Recognition of a Sphingomonadales L,D-transpeptidase domain by a minibinder

The target is an L,D-transpeptidase catalytic domain-containing protein from Sphingomonadales. Its site is a patch of phenylalanines and prolines, bordered by arginines, a polar helix and glycine-containing loops. All structures and outcomes here are computed predictions, and none has been measured in a laboratory.

Target sequence: MKHIALALALGGALTLAVPSAPAFATIETAEARLAAVEAAEQARDDMRDVFGKESLKNGQFVWKDGKQTGAVTRVVISLSDQMAYAYRGDELVGISTISSGNNKKPTPTGIFPILEKKRFHRSIKYENAPMPFMQRLDSYGIAMHAGHLPGYPASHGCVRLPSQFASRLFASTEVGTEVLIGA

Starting binder, 64 residues: MREKDFLFEKDDIMLMFVFEKNGDKYIITIFVWKGNDEKYFEFEADEEFYEEMKRIAKELEALQ

The binder presents four strands. Its L7, M14, M16, V18, F31, W33 and Y40 cover target F120, P130, P132 and F133, while its acidic side chains pair with target R119, R122 and R168. All mutations are in the binder.

Trial 1. D37N and E38L, in the fourth strand, greatly reduce predicted binding. Position 37 only grazes target H148 in either form. E38 lies against target G147 and H148, whereas leucine finds no steady partner, and binder N36 loses a hydrogen bond to the target L149 backbone.

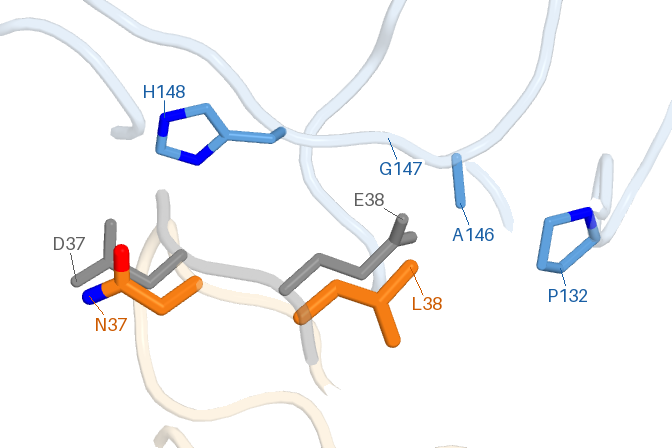
E38L and D37N near target P132, A146, G147 and H148, with old side chains gray, new ones orange and target residues blue. Dashes in these pictures mark polar contacts in a single prediction; the text counts only contacts that most of the models share.

Trial 2. With M16L, N36D and E42T, the design is predicted to bind far worse. It gives up packing from M16 to target P132 and F133, hydrogen bonds from loop residue N36 to target H148 and L149, and the salt bridge from E42 to target R122. With losses so scattered, no single mutation can be blamed.

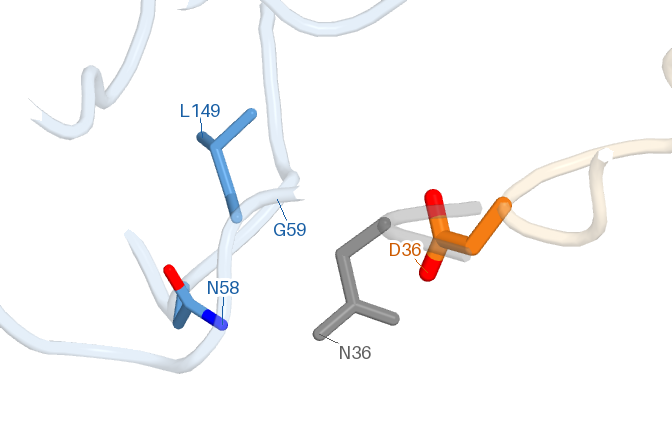
N36D beside target N58, G59 and L149.

Trial 3. E3T and D11G improve predicted binding and are carried forward in the best design so far. The contacts do not explain the gain: position 3 still brushes target F120, and the backbone at 11 still hydrogen-bonds to target Q164. Glycine may relax its loop, although its effect is not isolated.

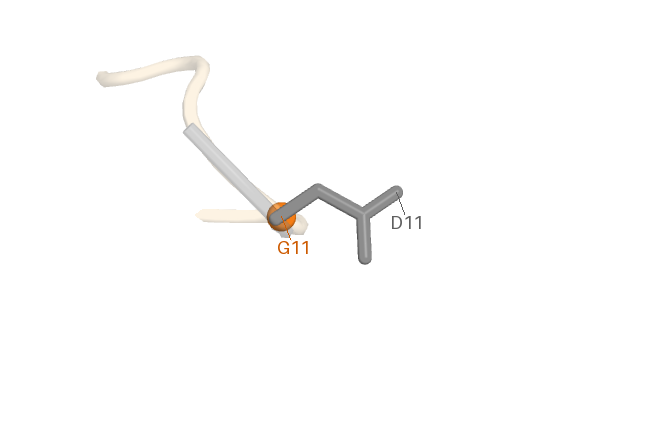
D11G in the binder.

Trial 4. D5L, D12P and E20L are predicted to be strongly deleterious. The leucines remove salt bridges to target R119 and R122. L5 still rests on target R119 and adds F120, but L20 has no lasting contact, suggesting that hydrocarbon replaces charge poorly there. Loop position 12 remains peripheral.

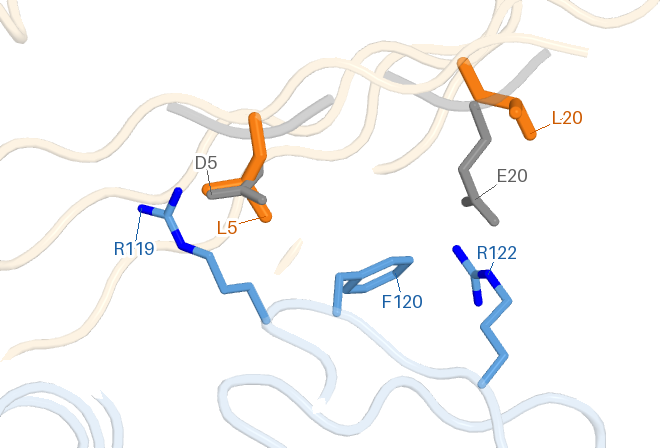
D5L and E20L with target R119, F120 and R122.

Trial 5. V18I, N36Y and E38D are expected to hurt considerably. Isoleucine meets target F120 as valine does. Tyrosine stays against target G59, but the hydrogen bonds to target H148 and L149 disappear. D38 keeps its charge yet scarcely reaches target G147 and H148, so length may matter here.

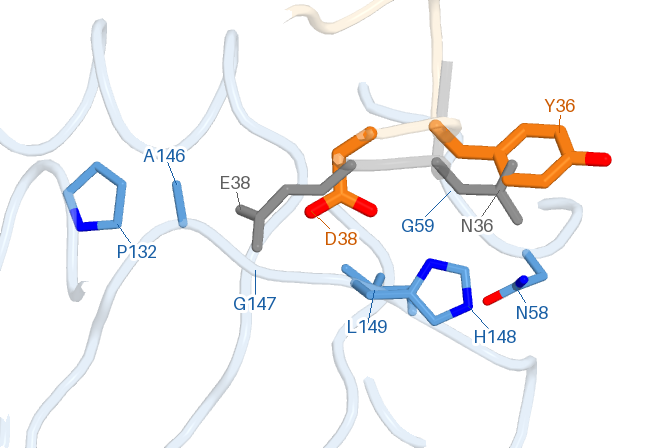
N36Y and E38D near target G59, G147, H148 and L149.

Trial 6. After T3W, W33L and E38V, predicted binding is much reduced. W3 gains packing against target F120, the smaller L33 loses target A146, and V38 trades target H148 for A146. Binder E9 and G11 also lose contacts with the target helix, so the disturbance appears to spread across the sheet.

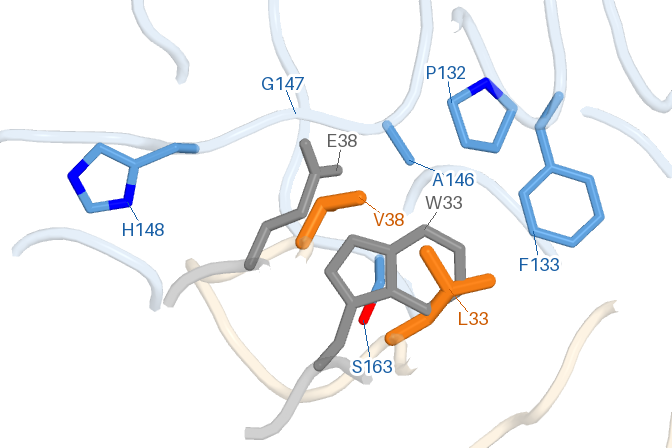
E38V and W33L with target P132, A146, G147, H148 and S163.

Trial 7. The D5A and N36D variant is predicted to bind far worse. Alanine cannot form the salt bridge to target R119, and D36 only skims target G59, without the former hydrogen bonds. The binder shifts, and its E9 disengages from target Q164 and R168.

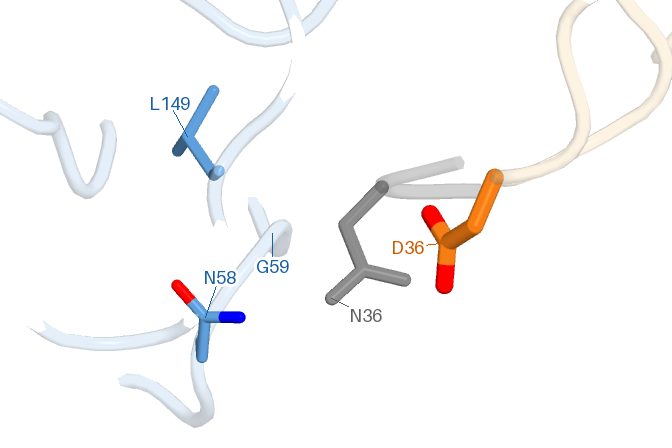
N36D near target N58, G59 and L149.

Trial 8. E20L and E38Q sharply reduce predicted binding. Leucine in the second strand again forfeits target F120 and the salt bridge to R122. Glutamine, about as long as glutamate but neutral, retains target G147 and loses H148. Either mutation could account for the decline.

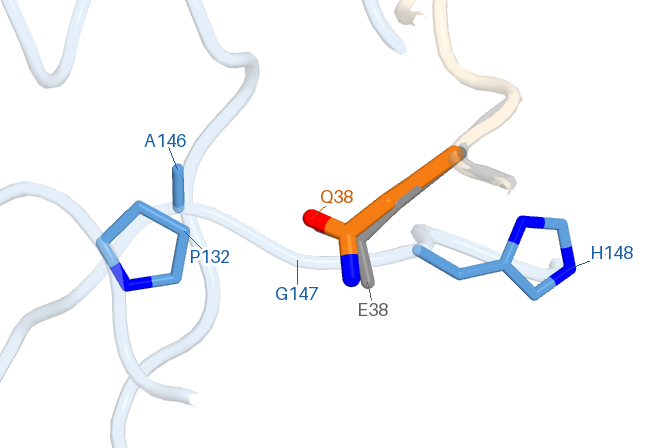
E38Q beside target P132, A146, G147 and H148.

Trial 9. D5E and F31V are expected to hurt. E5 lies against target R119 and F120 but, although still acidic, makes no salt bridge. In the third strand, F31 spans target F120, P130 and P132, and valine seems too short to pack firmly against any of them.

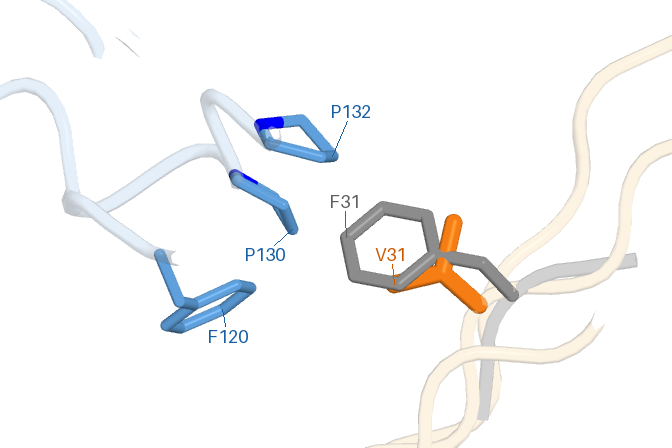
F31V with target F120, P130 and P132.

Trial 10. L7E and E9T, in the first strand, leave predicted binding essentially unchanged and are not kept. Position 7 exchanges packing against target F133 for a salt bridge to R119 and a hydrogen bond to S167. T9 still touches target Q164 but loses the hydrogen bond there and the salt bridge to R168. Gains and losses plausibly cancel.

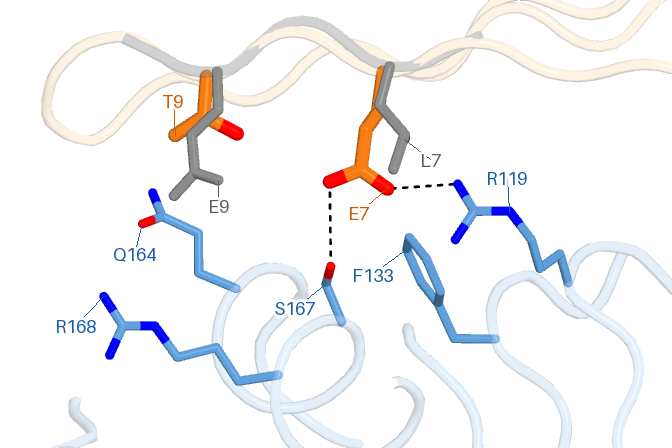
L7E and E9T with target R119, F133, Q164, S167 and R168.

Trial 11. D5S, M16F and D37K are predicted to be about neutral and are not adopted. Serine holds target R119 through hydrogen bonds instead of a salt bridge, and F16 extends packing from target F133 to R119, F120 and P132. K37 has no steady partner. Contacts lost from binder N36 and E38 to target H148 and L149 may offset the broader packing.

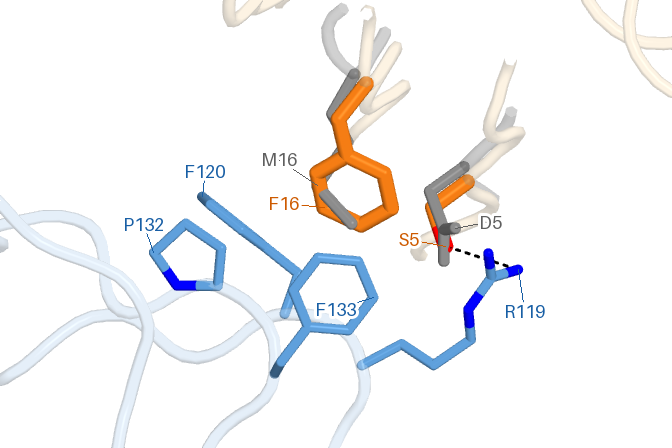
M16F and D5S with target R119, F120, P132 and F133.

Trial 12. M14Q and F31D are predicted to be strongly deleterious. The variant cannot be placed reliably on the target, so its contacts are unknown. M14 ordinarily covers target F133, S163 and Q164, and F31 covers the nonpolar patch, where burying a carboxylate is probably costly.

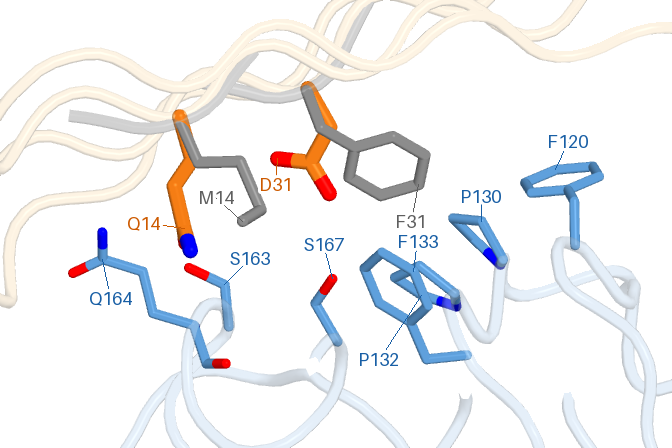
M14Q and F31D, laid onto the earlier design's pose, near target F120, P130, P132, F133, S163 and Q164.

Trial 13. With D5A and E38I, predicted binding is greatly reduced. A5 touches target R119 and hydrogen-bonds to it through the backbone, while binder E61 takes over the salt bridge. I38 loses target G147 and H148, and binder N36 loses its bond to H148. This uncompensated loosening may be the larger cost.

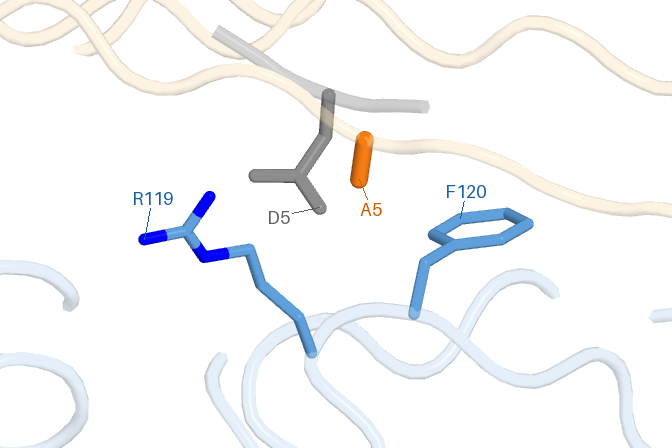
D5A beside target R119 and F120.

Trial 14. F31L, N36D and E42T are predicted to be beneficial, and join E3T and D11G in the best design so far. L31 keeps packing only against target P130, and T42 replaces the salt bridge to target R122 with a hydrogen bond. D36 retains backbone hydrogen bonds to target H148 and L149, packs against N58 and L149, and hydrogen-bonds to N58. This fit may explain the gain, but it is absent with the same aspartate in trials 2 and 7, so it seems to depend on the accompanying residues.

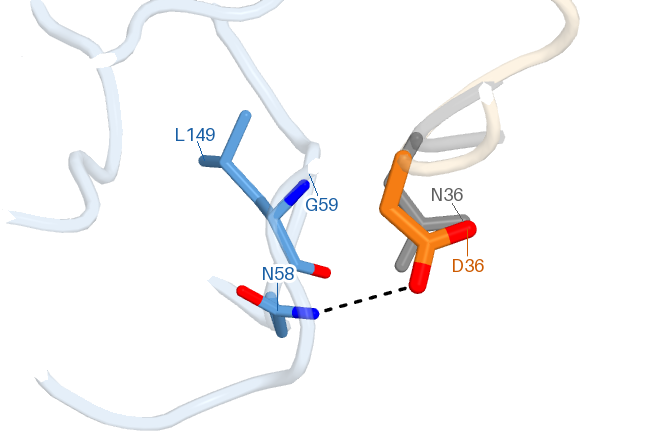
N36D with target N58, G59 and L149.

Trial 15. M14Y, D36L and E38Y give a design predicted to bind worse. Y14 keeps the partners of methionine, but L36 merely rests on target N58 without hydrogen bonds, and Y38 holds target H148 without G147. Binder E9 also loses its salt bridge to target R168.

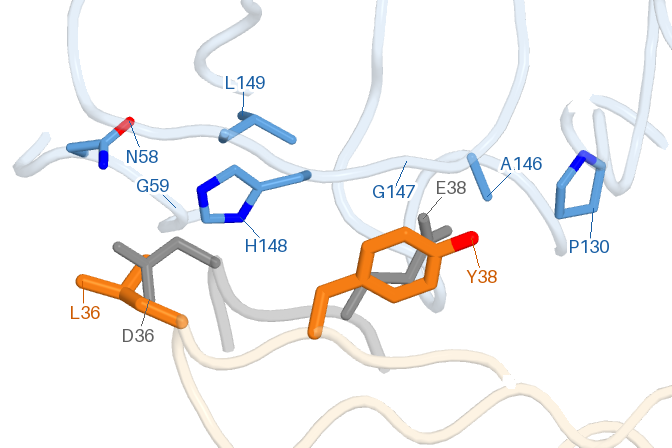
D36L and E38Y near target N58, G147, H148 and L149.

Trial 16. M14L, F41V and E44P are expected to hurt severely. L14 retains target F133 and S163 but loses Q164. Positions 41 and 44 have no steady target contact before or after, so the interface explains little. A smaller side chain at 41 and a proline at 44 may destabilize the fourth strand.

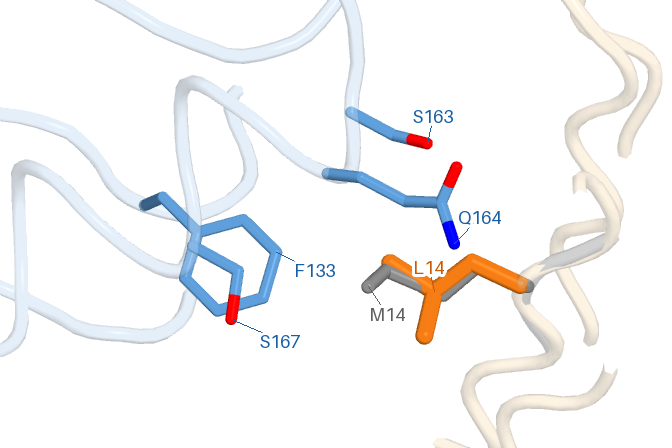
M14L with target F133, S163, Q164 and S167.

The best design overall comes from trial 14 and carries E3T, D11G, F31L, N36D and E42T. It is predicted to bind far better than the start, with a confidently modelled interface.

Final sequence: MRTKDFLFEKGDIMLMFVFEKNGDKYIITILVWKGDDEKYFTFEADEEFYEEMKRIAKELEALQ

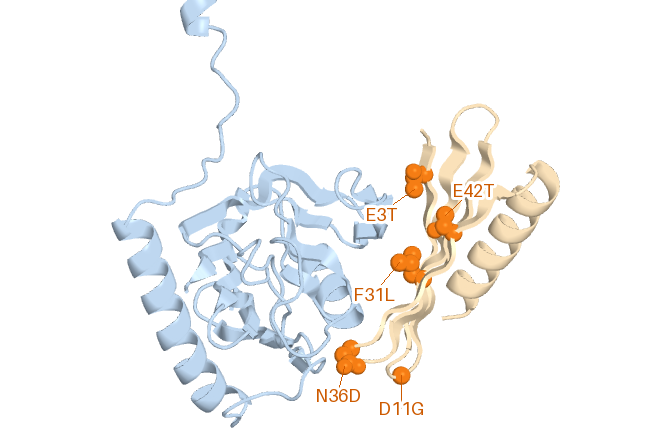
The final complex, with the target pale blue, the binder pale orange and side chains that differ from the start as orange spheres.

The predictions favor a nonpolar center with a polar rim, although no mutation is tested alone. Binder L7, M14, M16, V18, L31, W33 and Y40 cover the target's phenylalanines and prolines. Position 31 appears to need a hydrophobic side chain larger than valine, and position 16 tolerates phenylalanine.

At the rim, binder D5, E9 and E20 pair with target R119, R168 and R122 respectively. Small hydroxyl side chains are accepted at 5, 9 and 42 in suitable combinations, as is glycine at 11. Facing the target loops, the predictions favor glutamate at binder position 38 and asparagine or, depending on context, aspartate at 36. They disfavor polar residues at 14 and 31 together, leucine at 20, bulky residues at 36, and every tested combination that replaces E38.